The target is an SDR family NAD(P)-dependent oxidoreductase from Symbiochloris irregularis, possibly a single domain of it: MKAAQFQPSDKHVVITGGASGIGLEICRSLAARGVASIAILDISLEALAAGEASLKGAGPIIRTFRADVTSEAEAVQAAHKQAGRLDIVFANAGIGPLGFMKDKDPTFYKKLMDVNYLGVVHTFKAALPIMLKQRSGHLVATNSVSGYAGAPGLSAYSASKYATRGLVESLRLELIGTGVHLHTTAPNFTATPMMAGAQQGLV

The starting binder is a 116-residue nanobody: EVKLVESGGGLVQPGGSLRLSCAASGSISNFLWFGWYRQTPGKQRDLVADINSRGSANYGDSVKGRFTISRDNTKNTVYLQMNSLKPEDTAVYYCYGFSSNVVEYWGQGTQVTVSS

Predicted structure:
Amino acid sequence: MKAAQFQPSDKHVVITGGASGIGLEICRSLAARGVASIAILDISLEALAAGEASLKGAGPIIRTFRADVTSEAEAVQAAHKQAGRLDIVFANAGIGPLGFMKDKDPTFYKKLMDVNYLGVVHTFKAALPIMLKQRSGHLVATNSVSGYAGAPGLSAYSASKYATRGLVESLRLELIGTGVHLHTTAPNFTATPMMAGAQQGLV
Amino acid sequence: EVKLVESGGGLVQPGGSLRLSCAASGSISNFLWFGWYRQTPGKQRDLVADINSRGSANYGDSVKGRFTISRDNTKNTVYLQMNSLKPEDTAVYYCYGFSSNVVEYWGQGTQVTVSS
Repeated sequence: MKAAQFQPSDKHVVITGGASGIGLEICRSLAARGVASIAILDISLEALAAGEASLKGAGPIIRTFRADVTSEAEAVQAAHKQAGRLDIVFANAGIGPLGFMKDKDPTFYKKLMDVNYLGVVHTFKAALPIMLKQRSGHLVATNSVSGYAGAPGLSAYSASKYATRGLVESLRLELIGTGVHLHTTAPNFTATPMMAGAQQGLV
Repeated sequence: EVKLVESGGGLVQPGGSLRLSCAASGSISNFLWFGWYRQTPGKQRDLVADINSRGSANYGDSVKGRFTISRDNTKNTVYLQMNSLKPEDTAVYYCYGFSSNVVEYWGQGTQVTVSS
């Protein structure tokens, strides 16, 4: 009963980092739920080609866009223009290299923030005006256990995920009453909170 | 497998200039950052400069204003223009690439020596 409240069959999805790993798993889950289209954004042309091929015949219209979330999110607007709607945006692109602070210069930390935090900001900034005009939409940030607890060698990664958590918690309050909803997911789940039921303001 | 090959190192007088080149043997489409580190004996490798796929660059504090990085995606090559060279710029300069699938690529290094 709870899992049937969200009707994915007419939904147009955009996902950053969707060509491999957890992003591609999210794409497969969305395809199995019968979404109308998935726009896969990724920096790697090779991963985009492979990801598109692996989703061939899965049901949704699959489109691919090269995008570097460290500097841009114009592909979100291009995906919206092709689909006519923007229903769900996953800010999923991220990297998690190990590095002890004693071994890494400060630019290692900046780079993880550029991808994992500012990449989310760019993606949401591109999507939000569209969704506010629609008065509908779901913004999803992929998070991790490291956004709630640290571990040796993950100080840069954890900091970037804590920053994203802070962004999401504050932005969710700003969106009250707009019809736009903001969610987080942990990598240990294969589906978004809205695909798994009515889960809000949590992980 | 992508291999990185540096060229352009050598001996130069203080105040002089050098241009380093690094060519990748394959596509750099998934390189988030492409650039240069340097190392003096007994010290860790320090960032000199790197550049993302759209031309946004980071510079180490000691080279800012003197060095310029550029990237040619069609040639899979990154360049480092080094101006106003100082003796403290003497180091082995390593080409560096970092991919979206979290793979680090390192060149063999090229010696730059700034000496009167």

The site on the target includes the stretches Asp42 to Glu46 and Arg66 to Glu72, a loop running through Ile95 and Pro97, and a helical face bearing Thr107, Lys111 and Val115. Residues are numbered sequentially along each chain, with no antibody numbering scheme. Nothing here is measured: all structures and binding effects are computed predictions. Each trial makes substitutions in the best binder so far, called the template, and is compared with it.

## Trial 1: Arg54 to Ile

Next to the template, the Arg54 to Ile variant is predicted to bind the target far worse. In CDR2, Arg54 lies against the target's Ser71 and forms a salt bridge with its Glu72. The variant cannot be placed reliably on the target, plausibly because isoleucine has neither the reach nor the charge for that pairing.

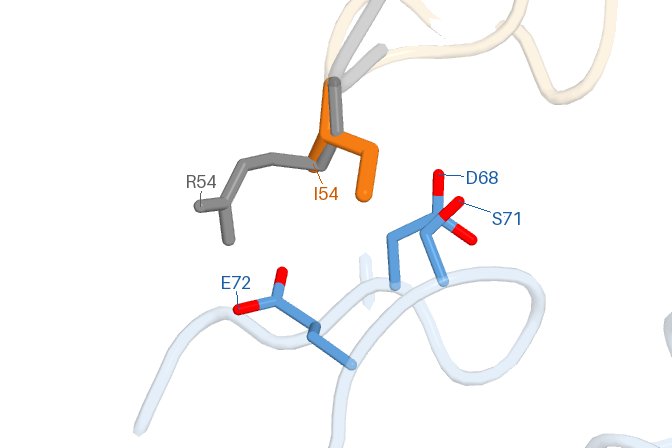
Arg54 to Ile, overlaid on the template's pose near the target's Ser71 and Glu72, with the old side chain gray, the new one orange and target residues blue. In every panel, a dashed line is a polar contact in that particular model; the discussion ignores those that don't recur across predictions.

## Trial 2: Ser27, Asn52 and Asn58

Changing Ser27 to Glu, Asn52 to Asp and Asn58 to Thr is expected to lower affinity sharply. The original residues all form hydrogen bonds with the target: Ser27 with Glu46, Asn52 with Thr70 and Ser71, and Asn58 with Lys110. No dependable complex emerges. Adding negative charge near an acidic surface may be responsible, but the three effects cannot be separated.

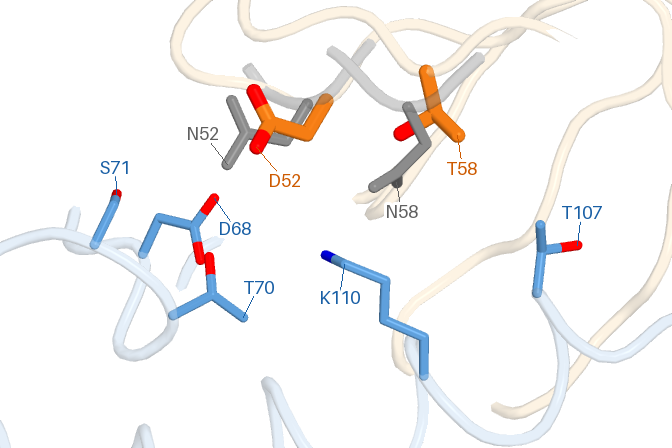
Asn52 to Asp and Asn58 to Thr, with the target's Thr70, Ser71 and Lys110.

## Trial 3: Asn52, Asn101 and Val102

Asn52 to Gln, Asn101 to Ser and Val102 to Gly together give a predicted improvement. Gln52 keeps the hydrogen bond to the target's Thr70 but loses the one to Ser71. In CDR3, Ser101 brushes the target's Ile95, where asparagine made no steady contact, and Gly102 only grazes Ile95 and Pro97, against which valine packed.

Elsewhere, the binder's Trp33 gains contact with the target's Asp114, and its Tyr37 meets Asp105 and hydrogen-bonds to Thr107, while its Leu32 leaves Ile95. The binder may be settling differently, though no single substitution can be credited. This variant becomes the template.

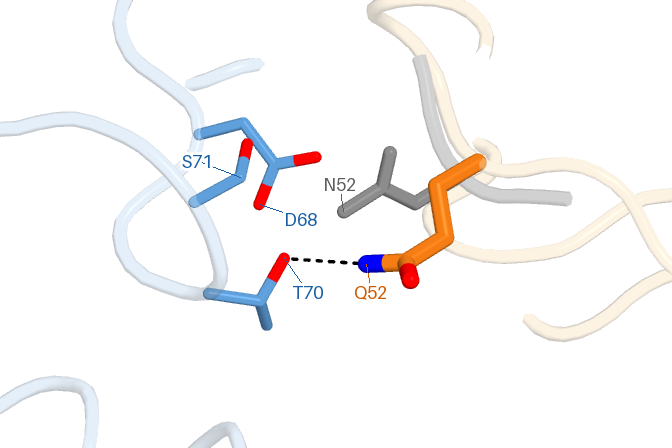
Asn52 to Gln, with the target's Asp68, Thr70 and Ser71.

## Trial 4: Tyr96 to Phe

After Tyr96 to Phe, the binder is predicted to bind much more loosely. This CDR3 tyrosine rests against the target's Lys111. Phenylalanine keeps the ring and lacks only the hydroxyl, yet the binding mode becomes uncertain. The hydroxyl seems to matter, although the packing contact does not explain why.

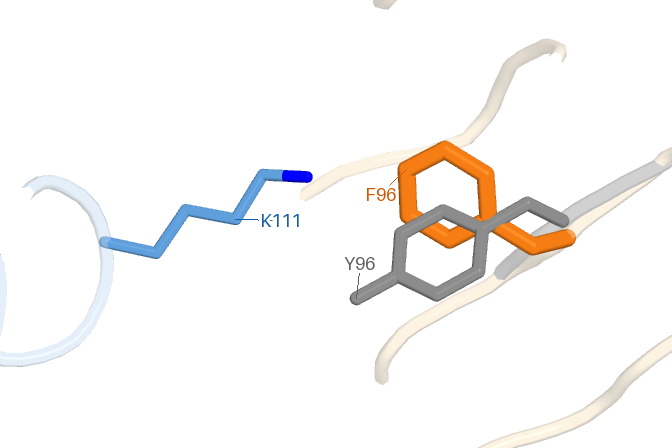
Tyr96 to Phe, overlaid on the template's pose beside the target's Lys111.

## Trial 5: Ser53, Tyr96 and Ser101

The combination of Ser53 to Thr, Tyr96 to Arg and Ser101 to Gly is classed by prediction as strongly affinity-lowering. In the template, Ser53 hydrogen-bonds to the target's Asp68, Tyr96 meets its Lys111, and Ser101 skims its Ile95. The variant has no convincing placement. Losing the tyrosine is again a suspect, here with a positive charge put near lysine, but the other substitutions may contribute.

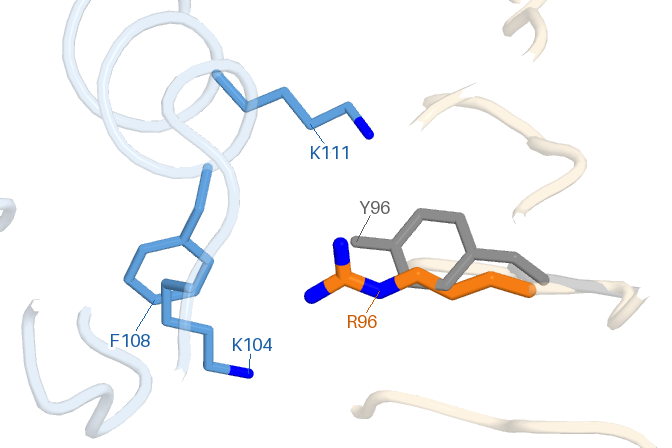
Tyr96 to Arg, overlaid on the template's pose near the target's Lys104, Phe108 and Lys111.

## Trial 6: Glu104 to Asn

The Glu104 to Asn variant is modelled as binding far worse than the template. The binder's Glu104, in CDR3, forms a salt bridge with the target's Lys104 and packs against its Phe108. Asparagine is shorter and neutral, so it probably serves neither role well, and no reliable complex is found.

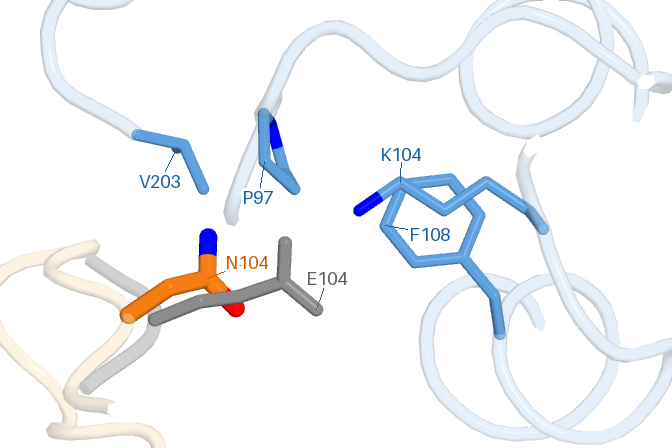
Glu104 to Asn, overlaid on the template's pose near the target's Lys104 and Phe108.

## Trial 7: Trp33, Asp50 and Gly102

Changing Trp33 to Tyr, Asp50 to Leu and Gly102 to Tyr is expected to reduce affinity greatly. Trp33 spans the target's Thr70, Lys111, Asp114 and Val115, while Asp50 pairs with the charge of Lys111. The variant shrinks that ring, removes the acid and adds bulk where glycine lay near the target's Ile95 and Pro97. Any of these could explain why it finds no clear position.

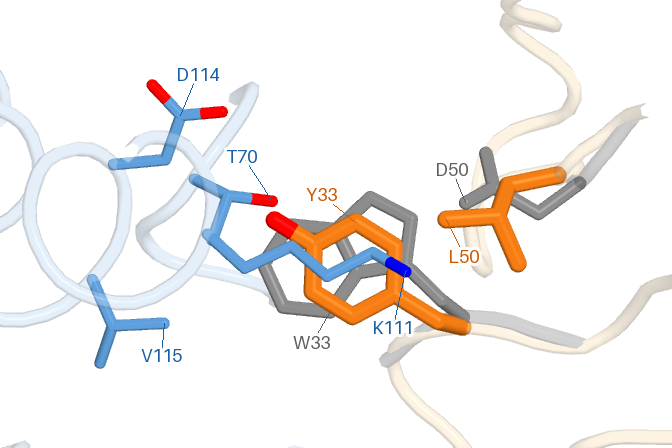
Trp33 to Tyr and Asp50 to Leu, overlaid on the template's pose by the target's Thr70, Lys111, Asp114 and Val115.

## Trial 8: Phe98 to Leu

For Phe98 to Leu, the computed verdict is an improved binder. Phe98, in CDR3, packs against the target's Ile95, Pro97, Lys111 and Leu112. Leucine keeps only Ile95 and Lys111, but the binder's Leu32 regains its contact with Ile95. A smaller hydrophobic residue may let CDR1 and CDR3 share this surface more comfortably. Leu98 enters the template.

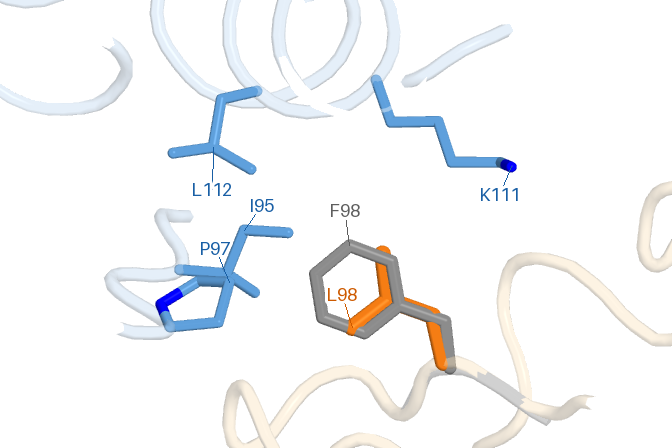
Phe98 to Leu, with the target's Ile95, Pro97, Lys111 and Leu112.

## Trial 9: Gln52, Ser100 and Gly102

After Gln52 to Ser, Ser100 to Arg and Gly102 to Leu, predicted binding is much looser. Serine may be too short to keep Gln52's hydrogen bond to the target's Thr70. Ser100 lightly touches the target's Asp42, Ile43, Gly94 and Ile95, and Gly102 its Ile95, Gly96 and Pro97. Light contact need not mean spare room, so crowding is another possible reason that the complex is poorly defined.

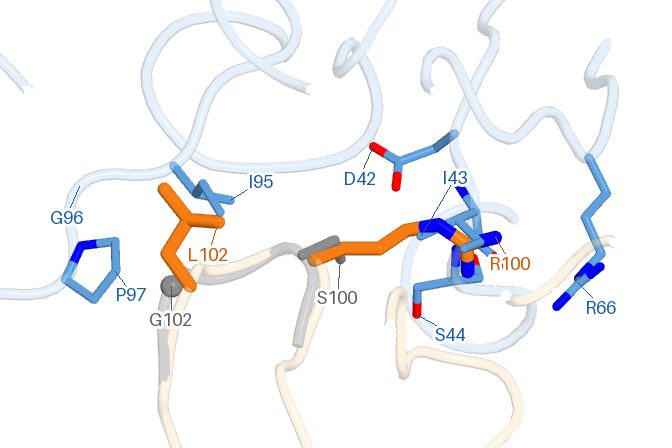
Gly102 to Leu and Ser100 to Arg, overlaid on the template's pose near the target's Asp42, Ile43, Ile95 and Pro97.

## Trial 10: Asn30, Leu32 and Gly102

The variant with Asn30 to Asp, Leu32 to Tyr and Gly102 to Asp is predicted to be strongly affinity-lowering. In CDR1, Asn30 sits against the target's Ser44, and Leu32 against its Ile43 and Ile95. The variant yields no trustworthy structure of the complex. Asp30 would bring negative charge near the target's Glu46, and Asp102 near its nonpolar Ile95 and Pro97, but this trial cannot assign the cause.

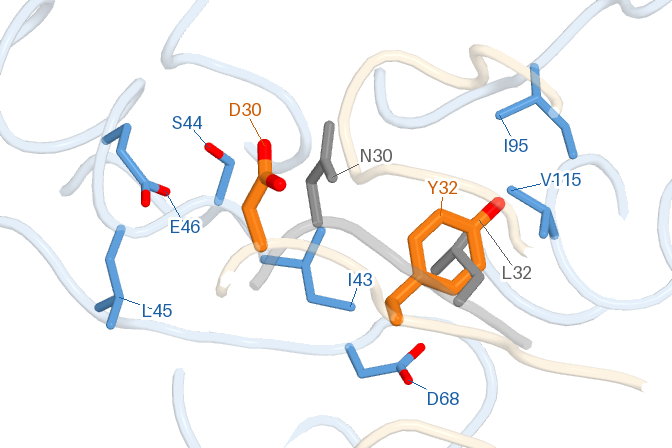
Leu32 to Tyr and Asn30 to Asp, overlaid on the template's pose by the target's Ile43, Ser44, Glu46 and Ile95.

## Trial 11: Ser29 to Lys

Compared with the template, the Ser29 to Lys variant is computed to bind far worse. Ser29, in CDR1, hydrogen-bonds to the target's Glu46. Lysine might seem a natural partner for that acid, but it forms no salt bridge, only a backbone hydrogen bond to the target's Arg66. The binder's Ser27 also loses its bond to Glu46, suggesting that the long side chain unsettles the loop.

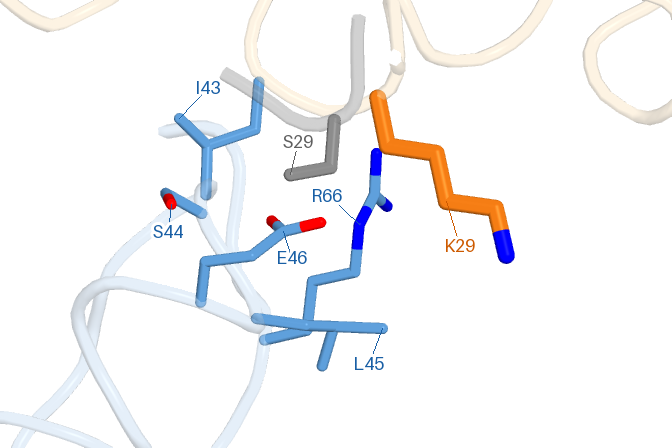
Ser29 to Lys, with the target's Leu45, Glu46 and Arg66.

## Trial 12: Leu32 to Tyr

Leu32 to Tyr in the binder is expected to raise affinity. Tyrosine keeps leucine's contacts with the target's Ile43 and Ile95 and extends to Asp68, Val69, Thr70 and Val115. A broad ring with a polar tip appears to suit this mixed surface. The loss in trial 10 therefore points to one or both aspartates, alone or in combination with the tyrosine. Tyr32 joins the template.

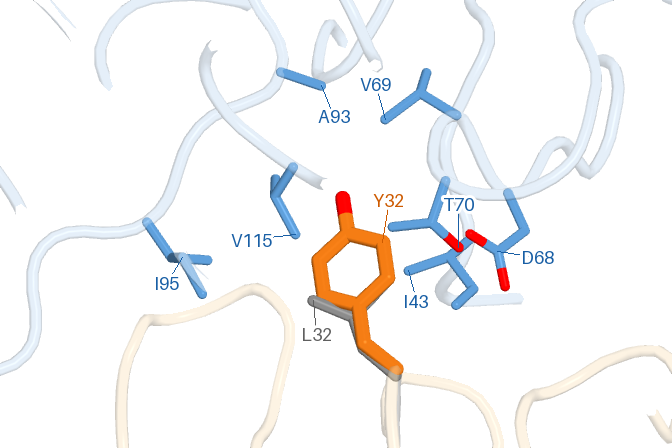
Leu32 to Tyr, with the target's Ile43, Asp68, Val69, Thr70, Ile95 and Val115.

## Trial 13: Tyr32 to Glu

For Tyr32 to Glu, the predicted verdict is a severely impaired binder. Glutamate gives up the ring's packing and would place a negative charge among the target's Ile43, Ile95 and Val115, close to its Asp68. Poor solvation and repulsion could both explain why no credible binding mode remains.

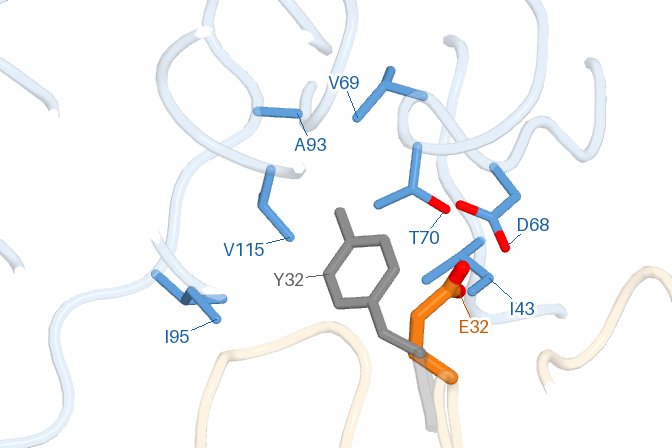
Tyr32 to Glu, overlaid on the template's pose among the target's Ile43, Asp68, Ile95 and Val115.

## Trial 14: Ser27, Tyr32 and Leu98

After Ser27 to Asp, Tyr32 to Phe and Leu98 to Phe, the modelled binder holds much more loosely. Asp27 replaces a hydrogen bond to the target's Glu46 with a like charge nearby. Phe32 loses the target's Val69 and Ile95, while Phe98 recovers Pro97 and Leu112. The binder's Ser29 also loses its bond to Glu46, and its Ser53 leaves Ile43. Repulsion is a plausible cause, but the variant also reverses the favorable substitution of trial 8.

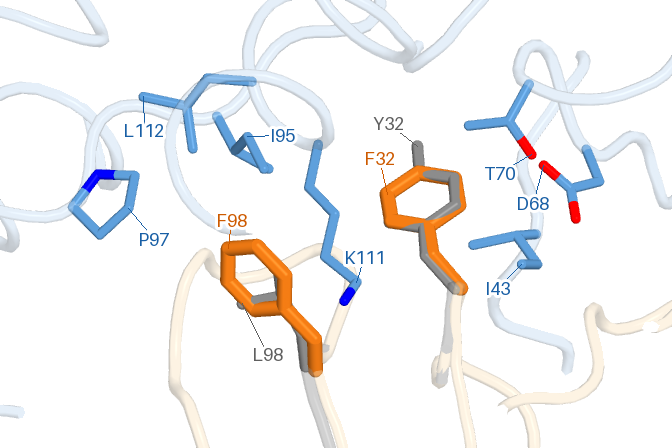
Tyr32 to Phe and Leu98 to Phe, with the target's Ile43, Ile95, Pro97 and Leu112.

## Trial 15: Trp33, Gln52 and Gly102

Trp33 to Tyr, Gln52 to Ser and Gly102 to Arg are together rated as strongly affinity-lowering in the prediction. The first two shrink side chains that meet the target's Thr70, and the third puts a long, charged residue beside its Ile95 to Pro97 loop. The binder's position becomes uncertain. Tyr33 and Ser52 each appeared in an earlier unfavorable combination, but neither has been tested alone.

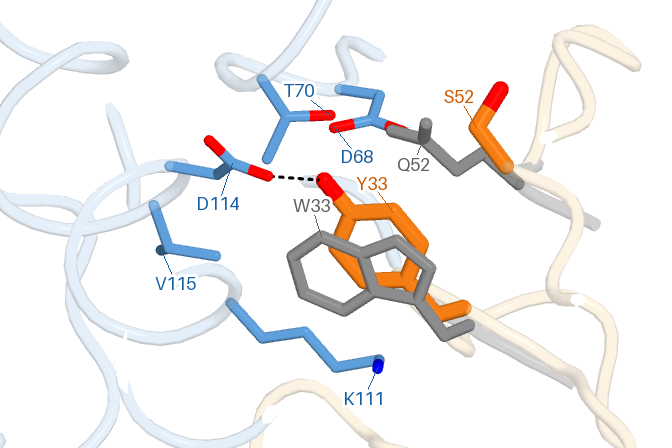
Trp33 to Tyr and Gln52 to Ser, with the target's Thr70, Lys111, Asp114 and Val115.

## Trial 16: Asn30 to Lys

Beside the template, the Asn30 to Lys variant shows far worse predicted binding. Asn30 packs against the target's Ser44, whereas the lysine variant has no well-defined complex. Together with the aspartate in trial 10, this suggests a preference for a compact, neutral residue, although the contact itself says little about why.

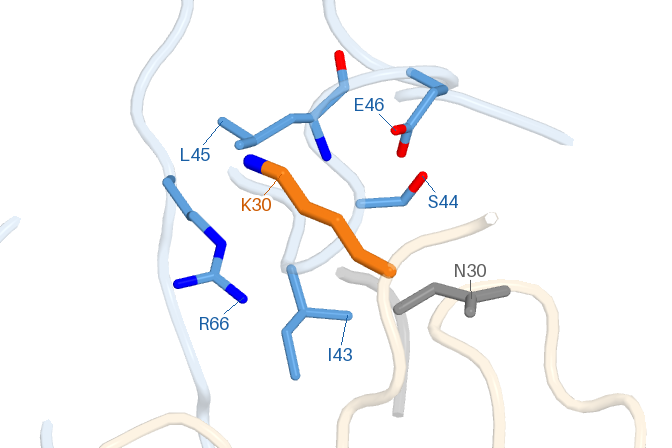
Asn30 to Lys, overlaid on the template's pose near the target's Ser44, Glu46 and Arg66.

## Trial 17: Gly102 to Leu

Gly102 to Leu on its own is expected to lower affinity steeply. Glycine only skims the target's Ile95, Gly96 and Pro97, and with leucine the binder cannot be placed with confidence. Valine was accommodated in the starting design, so glycine is not the only possibility. Leucine may reach too far, or the current CDR3 may depend on glycine's backbone freedom.

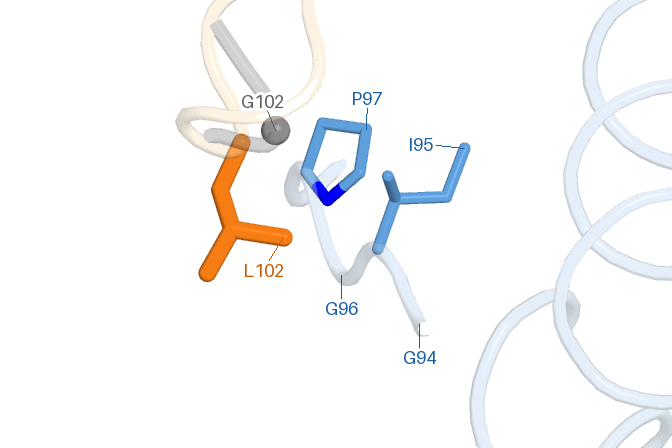
Gly102 to Leu, with the target's Gly94, Ile95, Gly96 and Pro97.

## Trial 18: Tyr32 to Met

For Tyr32 to Met, the computed verdict is an impaired binder. Methionine retains the target's Ile43 and Val115 but loses Asp68, Val69, Thr70 and Ile95. The binder's Ser29 also slips from Leu45, and its Arg54 nears the like-charged Arg66, although its Asp46 moves away from Asp105. The loss is milder than with glutamate, suggesting that a hydrophobic chain does part of the tyrosine's job.

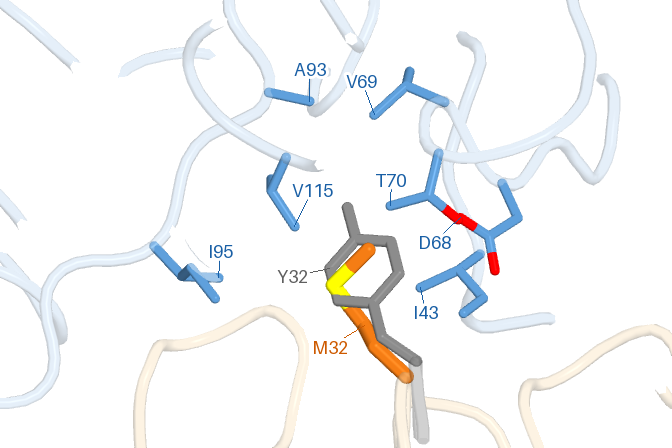
Tyr32 to Met, with the target's Ile43, Asp68, Val69, Thr70, Ile95 and Val115.

## The resulting design

The best design is the template from trial 12. It carries Leu32 to Tyr, Asn52 to Gln, Phe98 to Leu, Asn101 to Ser and Val102 to Gly, and is predicted to bind far better than the starting nanobody, through a confidently modelled interface.

Its sequence is: EVKLVESGGGLVQPGGSLRLSCAASGSISNFYWFGWYRQTPGKQRDLVADIQSRGSANYGDSVKGRFTISRDNTKNTVYLQMNSLKPEDTAVYYCYGLSSSGVEYWGQGTQVTVSS

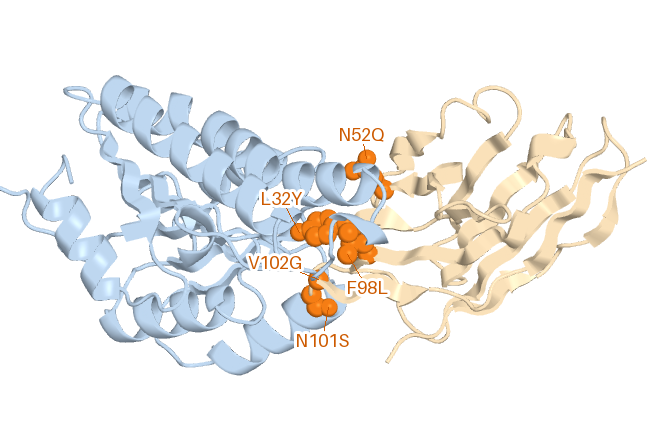
The whole final complex, with the target pale blue, the binder pale orange and side chains that differ from the start as orange spheres.

## What the target wants

The predictions favor a closely fitted core over the target's Ile43, Ile95, Lys111 and Val115. At binder position 32, tyrosine outperforms leucine, methionine and glutamate, and at 98 leucine is preferred to phenylalanine. Tyr96 is best left with its hydroxyl. Trp33 also packs broadly here, though it was changed only in combinations.

Around this core, the models favor matched charges: the binder's Arg54 with the target's Glu72, its Glu104 with Lys104 and, on less direct evidence, its Asp50 with Lys111. Neutral polar residues complete the interface, with the binder's Ser27 and Ser29 hydrogen-bonding to the target's Glu46, Ser53 to Asp68, Gln52 to Thr70, and Tyr37 to Thr107 and Lys111.

The predictions argue against lysine at binder positions 29 and 30, glutamate at 32 and leucine at 102. Acids at 27 or 30 and other large or charged residues at 102 are also suspect, but appeared only alongside other substitutions. Overall, the favored binder keeps its salt bridges, an aromatic residue at 32 and small side chains at the tip of CDR3.